# Fitting a nanobody to the Pam3 plug gp18 domain

This site posed a mixed chemical problem: hydrophobic side chains and backbone hydrogen-bonding groups on β-strands lay beside a loop rich in charge. The target was a cyanophage baseplate Pam3 plug gp18 domain-containing protein from Enterobacterales, and the binder was a 124-residue nanobody. All structures and effects on binding were computed rather than measured.

Target sequence: MQFNEIPLSPDNQQFRVLLGDTTYTLRIIWRDAAGWIMDVMDSGGAALLSGVPLLTGVNLLRQYPQLGIDGALVVATDKGAPDEPTKTNLGTYSHLIFVQE

Starting nanobody: QWQLVESGGGLVQAGGSLRLSCTASGRDFDDYIYGWYRQTAGNEREWVAYIIDERTPIYADSVKGRFTISRDNAKNTVYLQMNSLKPEDTAVYYCAAHQRRPGNSTGKKPSPSWGQGTPVTVSS

This is the structural model for those sequences.
């Protein structure tokens, strides 16, 4: 099993990332009531998955096996940080990790 | 070097509980991701649970709701609480330590560090 951190910052952001053998576009947006929200798009910008909150304790892709993304996306938080990502700690004390095997 | 020592295995009746422990030494415990795996004779090791930090446990579907992984960084120890045990949970249970790699890593994939295993037998 391999654990690779996807670098984030505490900004609304959109970027390309290799997940397994396929490149996707991730969009990460702060929504005041909902926290950090992730959308997944294919390389052409077509939406594959929308509105996924960055929460600990789950595989963010668990309910979407039909997308064929080879792995899991998991949120971790550092010791001493809040239990879920905050507006200001994304990428520094909270982390998005791609888990594959 | 890096040592992982599992304990807490044994014989238990179906429906019973066991708590496995894995104590690590030789490196900074906090820098690693820990997992529990199990292996039956003639089969490959299968993943059971992993924990990235004290608060980020993830489980295989076959054990979700019955097993709980936790870690105590102050004691350099990882636990697997196994409840509602079934005969199909009979296996040798292994603790593993995994490195967290930077994104876009393309180099040599590191192997996990393994413990020696602790056998668990669940009788019907």

Numbering is sequential along each chain, not by an antibody scheme. Every swap was made in the parent sequence, meaning the best binder up to that point, and was carried forward only where stated.

## 1. Position 53

The variant had glutamate in place of Asp53, a CDR2 residue that hydrogen-bonded to the backbone of target Thr77. It was predicted to come out level with the parent sequence. The longer side chain lost that bond and sat near the like charge of target Asp78, perhaps offset by new packing from binder Arg55.

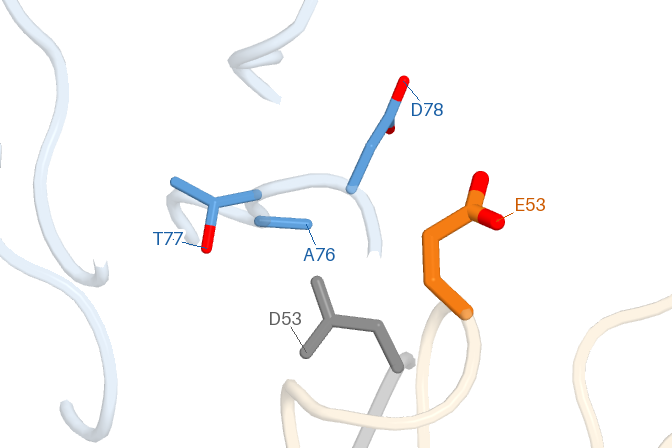
Glutamate (orange) in place of Asp53 (gray), with target Ala76, Thr77 and Asp78 in blue. The close-ups each come from a single predicted structure, whose polar contacts are dashed; a bond that most other predictions lack is treated as absent in the text.

## 2. Position 55

Lysine went in place of Arg55, which formed a salt bridge with target Asp83 and hydrogen bonds to the target backbone at Asp78 and Ala81. Against the parent sequence, the variant tied on predicted affinity. Lysine kept these contacts and added a hydrogen bond to target Thr77, suggesting that either cation suited this acidic loop.

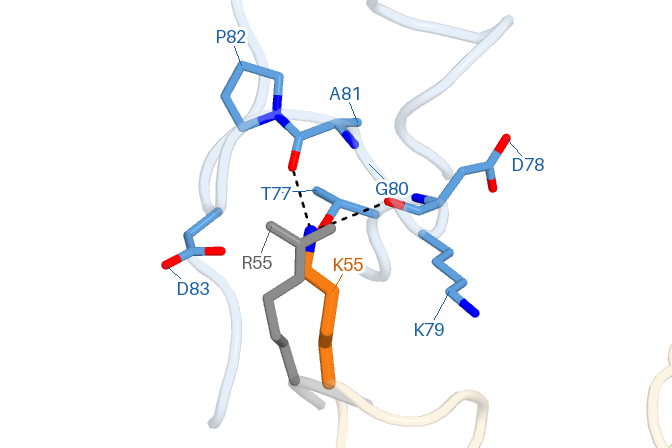
Lysine in place of Arg55, with target residues Thr77 through Asp83.

## 3. Position 54

Glutamine went in place of Glu54, which only grazed target Lys79. The modelled result was no change from the parent sequence. Gln54 made no lasting contact, and binder Arg55 lost its bond to target Asp78. The charge at position 54 seemed to contribute little.

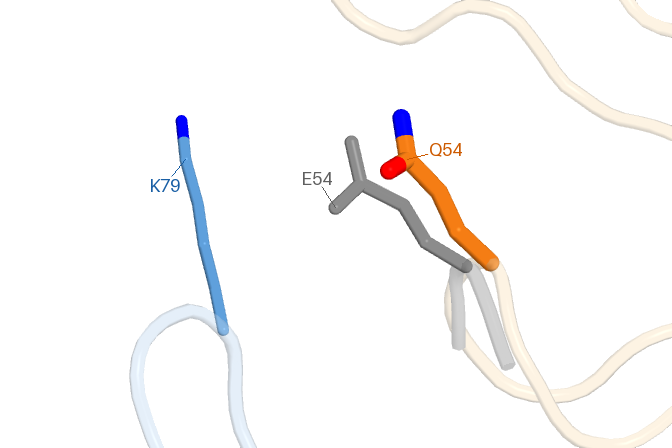
Glutamine in place of Glu54, with target Lys79.

## 4. Positions 98 and 110

CDR3 received phenylalanine in place of His98 and tyrosine in place of Pro110. The histidine had rested on target Met1 and Phe3, bonding to the former's backbone, while the proline brushed target Gln2. The swaps did not appreciably alter predicted affinity. Phe98 kept the packing without the bond, a loss possibly balanced by a backbone hydrogen bond between binder Tyr110 and target Gln2.

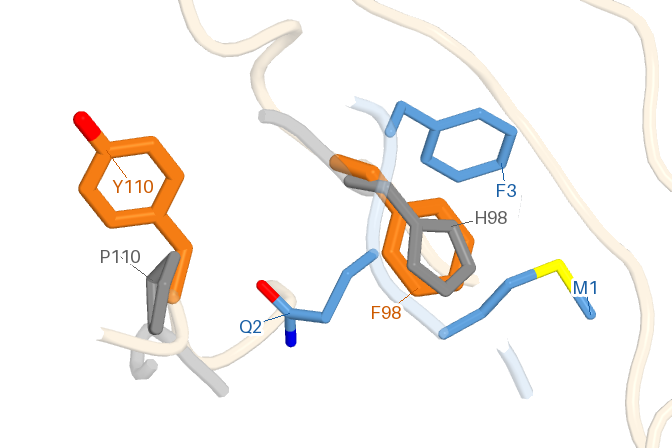
Phenylalanine in place of His98 and tyrosine in place of Pro110, with target Met1, Gln2 and Phe3.

## 5. Positions 55 and 100

This variant had isoleucine in place of Arg55, the partner of target Asp83, and lysine in place of Arg100, which lay against target Ile97. It was expected to fall far behind the parent sequence. No reliable binding geometry emerged. Isoleucine's inability to make polar contacts was a plausible cause, though neither swap was tested alone.

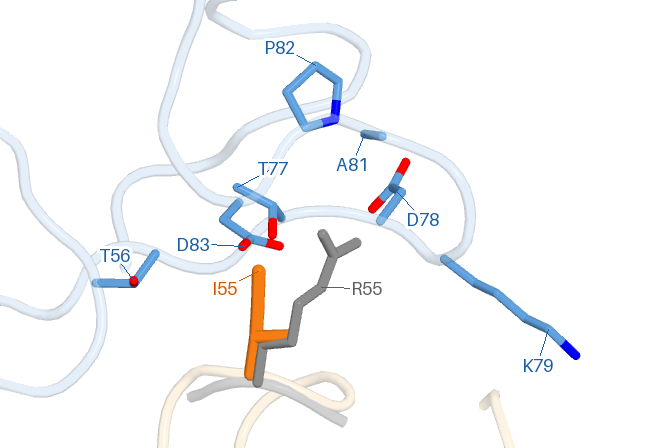
Isoleucine in place of Arg55, laid onto the earlier design's pose, with target Asp78, Ala81 and Asp83.

## 6. Position 110

Phenylalanine went in place of Pro110, which scarcely reached target Gln2. On computed affinity, the variant tied with the parent sequence. Like tyrosine, it gained a backbone hydrogen bond with target Gln2, apparently worth little.

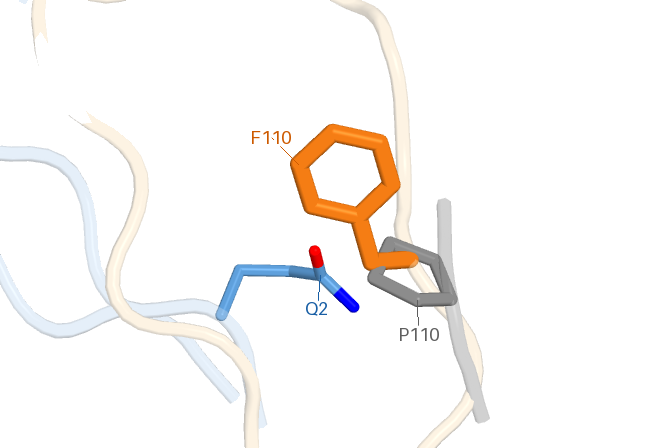
Phenylalanine in place of Pro110, with target Gln2.

## 7. Positions 55 and 57

Glutamine went in place of Arg55, which held the target's acidic loop, and tryptophan in place of Pro57, which skimmed target Gly57. The prediction was a regression from the parent sequence. The binder could not be placed with confidence, and either the lost charge or the added bulk might have been responsible.

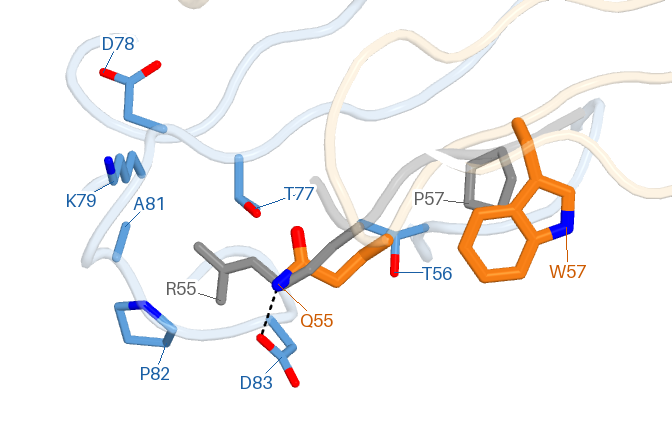
Glutamine in place of Arg55 and tryptophan in place of Pro57, with target Thr56, Asp78, Ala81 and Asp83.

## 8. Positions 100 and 101

Threonine went in place of Arg100, which touched target Ile97, and serine in place of Arg101, which hydrogen-bonded to target Gln2 and paired backbone to backbone with target Phe3 and Glu5. The swaps left predicted affinity about the same. Thr100 made only glancing contacts, but Ser101 kept the pairing, suggesting that the main chain mattered more than either arginine.

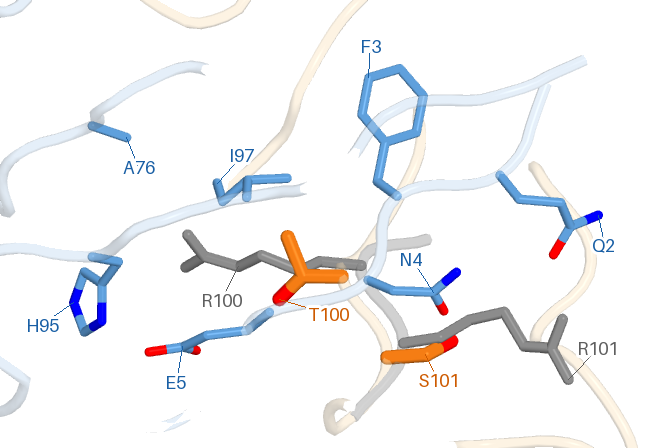
Threonine in place of Arg100 and serine in place of Arg101, with target Gln2, Phe3, Glu5 and Ile97.

## 9. Positions 100 and 101

Leucine went in place of Arg100 and glutamine in place of Arg101, removing the side chains that met target Ile97 and Gln2. The variant was predicted to come out ahead and became the parent sequence. Leu100 nestled against target Phe3, Asn4, Glu5 and Ile97, while Gln101 kept the backbone pairing and contacted target Asn4. Since the smaller threonine and serine had only tied, fuller packing probably explained the gain better than removal of charge did.

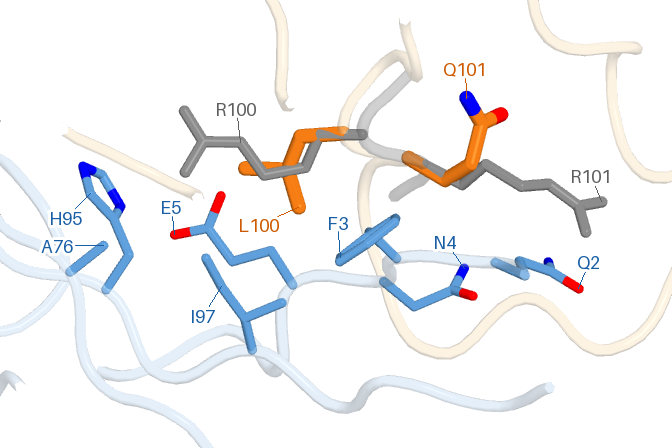
Leucine in place of Arg100 and glutamine in place of Arg101, with target Phe3, Asn4, Glu5 and Ile97.

## 10. Position 110

Valine went in place of Pro110, which now had no consistent target contact. Against the parent sequence, it tied on modelled affinity. The backbone bond with target Gln2 appeared again, while binder Gly103 lost one with target Asn4. Side-chain identity seemed unimportant here.

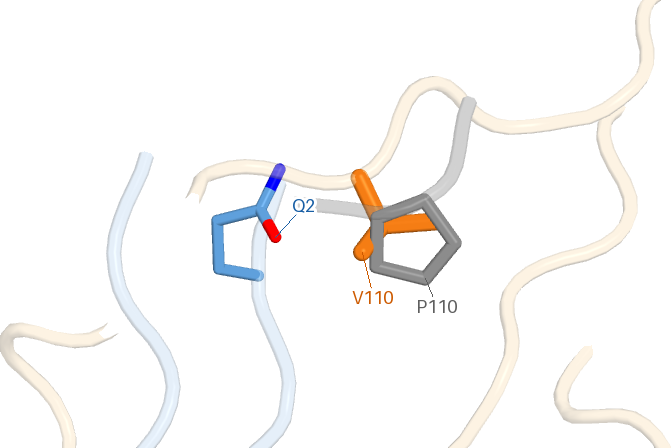
Valine in place of Pro110, with target Gln2.

## 11. Positions 50 and 99

The variant had tryptophan in place of Tyr50, which covered target Met1, Phe3 and Val99, and glycine in place of Gln99, which grazed target Phe3. The computed result was a large regression from the parent sequence. No dependable pose was found. The larger ring may have crowded the patch, or glycine may have loosened CDR3.

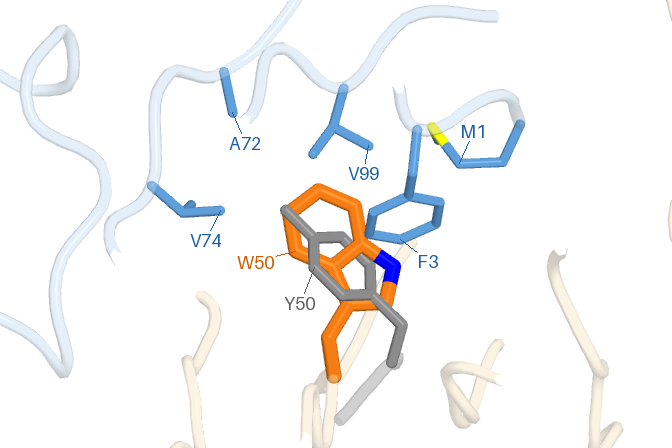
Tryptophan in place of Tyr50, with target Met1, Phe3, Val74 and Val99.

## 12. Positions 58 and 102

Methionine went in place of Ile58, which sat against target Val58 and Val74, and arginine in place of Pro102, which brushed target Asn4 and Glu5. Together the swaps increased predicted affinity, and both were carried forward. Met58 kept the valine contacts and reached target Asn59, while Arg102 formed a salt bridge with target Glu5. Longer reach, complementary charge or both could have helped.

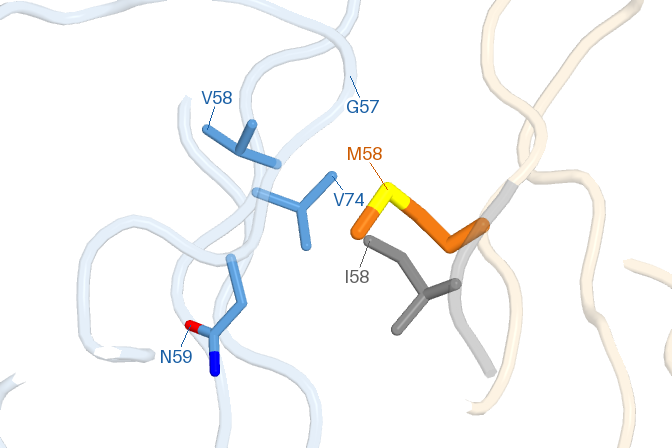
Methionine in place of Ile58, with target Gly57, Val58, Asn59 and Val74.

## 13. Positions 33 and 109

Arginine went in place of Ile33, a CDR1 contact with target Phe3, and valine in place of Lys109, which leaned on target Gln2. The variant was expected to finish far behind the parent sequence. Its placement was uncertain. A charge forced against the hydrophobic patch was a likely cost, although the valine could have contributed.

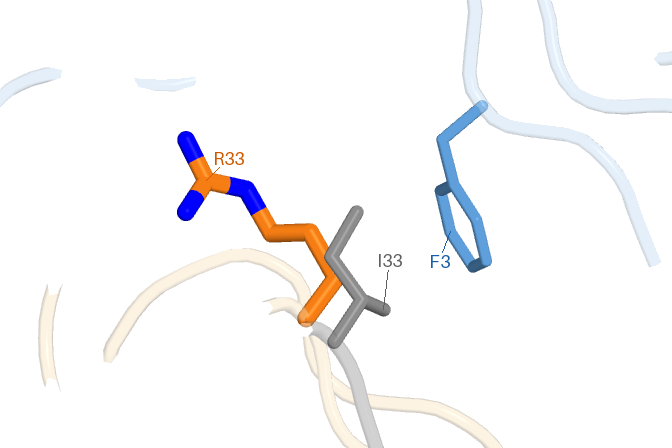
Arginine in place of Ile33, with target Phe3.

## 14. Positions 50 and 99

Isoleucine went in place of Tyr50, which spanned target Met1, Phe3 and Val99, and methionine in place of Gln99, at the fringe of target Phe3. The variant lost to the parent sequence on predicted affinity. Ile50 no longer reached target Val99, Met99 stayed peripheral, and binder Ile52 and Met58 shed contacts. The tyrosine ring may have helped seat CDR2.

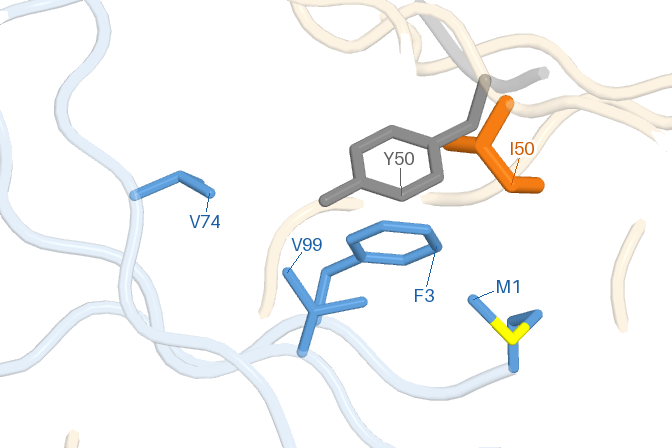
Isoleucine in place of Tyr50, with target Met1, Phe3, Val74 and Val99.

## 15. Positions 53 and 55

This variant had isoleucine in place of Asp53, by now near the like-charged target Asp78, and tyrosine in place of Arg55, which bridged to target Asp83. It was modelled as a regression from the parent sequence. Ile53 found no stable partner. Tyr55 lay along target Ala76 through Lys79 and hydrogen-bonded to target Asp78, which probably failed to repay the lost salt bridge.

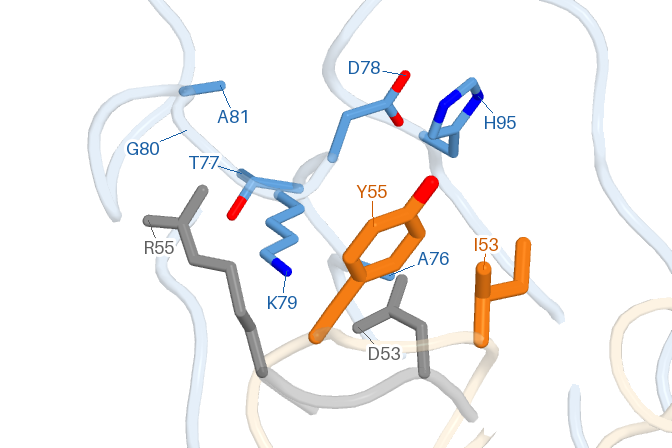
Isoleucine in place of Asp53 and tyrosine in place of Arg55, with target Ala76 through Ala81.

## 16. Positions 98 and 105

Tyrosine went in place of His98, which contacted target Met1 and Phe3, and isoleucine in place of Ser105, which skimmed target Leu18. The swaps did not noticeably alter computed affinity. Tyr98 kept the packing but lost the bond to the target backbone, and Ile105 reached target Asn4 and Phe98. The effects may have cancelled.

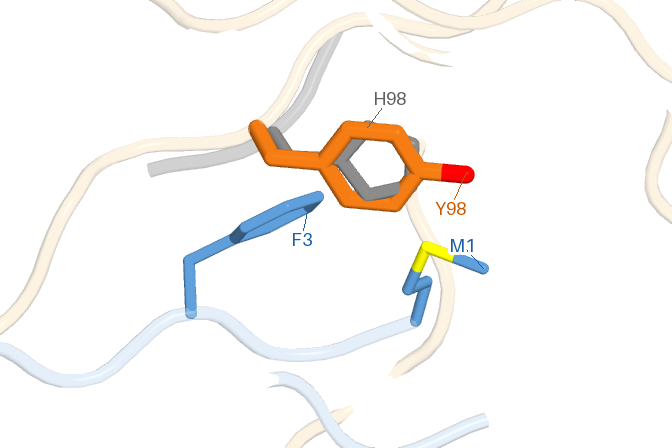
Tyrosine in place of His98, with target Met1 and Phe3.

## 17. Position 103

Leucine went in place of Gly103, whose backbone paired with that of target Glu5. The variant was predicted to come out ahead of the parent sequence and was kept. Leu103 preserved the pairing and settled against target Asn4, Ile6 and Val17, although binder Gln101 lost its packing with target Asn4. The gain probably came from burying hydrophobic surface that glycine could not cover.

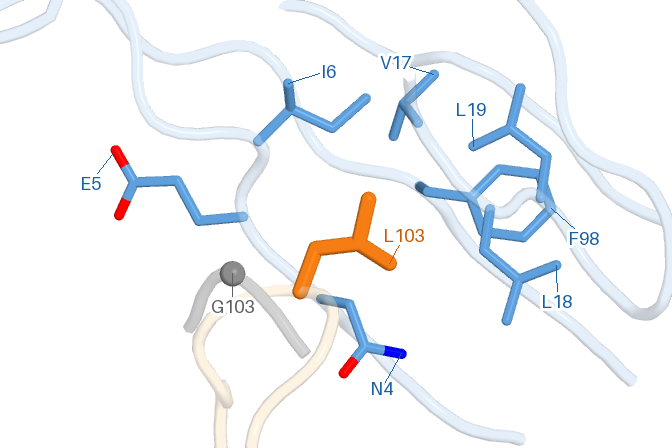
Leucine in place of Gly103, with target Asn4, Glu5, Ile6 and Val17.

## What the predictions favored

The best design, variant 17, was predicted to bind far better than the start. It carried Met58, Leu100, Gln101, Arg102 and Leu103.

Final sequence: QWQLVESGGGLVQAGGSLRLSCTASGRDFDDYIYGWYRQTAGNEREWVAYIIDERTPMYADSVKGRFTISRDNAKNTVYLQMNSLKPEDTAVYYCAAHQLQRLNSTGKKPSPSWGQGTPVTVSS

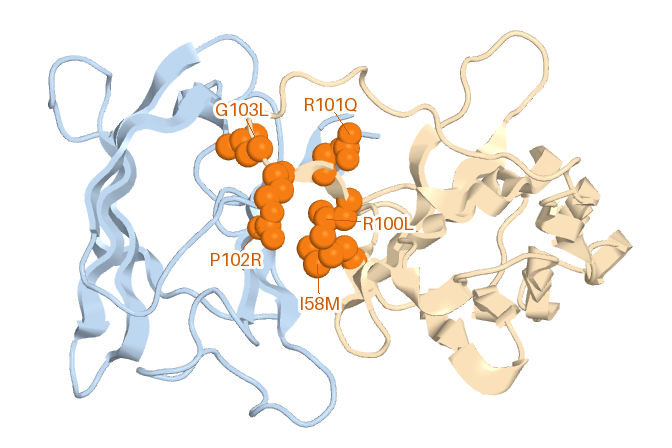
The final complex, with the target pale blue, the binder pale orange and side chains that differ from the start as orange spheres.

The predictions favored a CDR3 whose backbone paired with target Phe3 and Glu5 through positions 101 and 103, with leucines at 100 and 103 covering the adjacent surface. Of the retained swaps, only Leu103 was tested alone, and the Arg102 salt bridge was not among the final contacts.

Binder Ile33, Trp47, Tyr50, Ile52 and a ring at position 98 covered target Met1 and Phe3, while binder Met58 extended the hydrophobic contact to target Val58 and Val74. Facing the target's acidic loop, the models favored arginine or lysine at position 55.

Swaps at binder positions 54 and 110 offered no predicted gain. The changes to avoid, each seen only alongside another swap, were a neutral residue at 55, arginine at 33, and replacement of Tyr50 together with Gln99.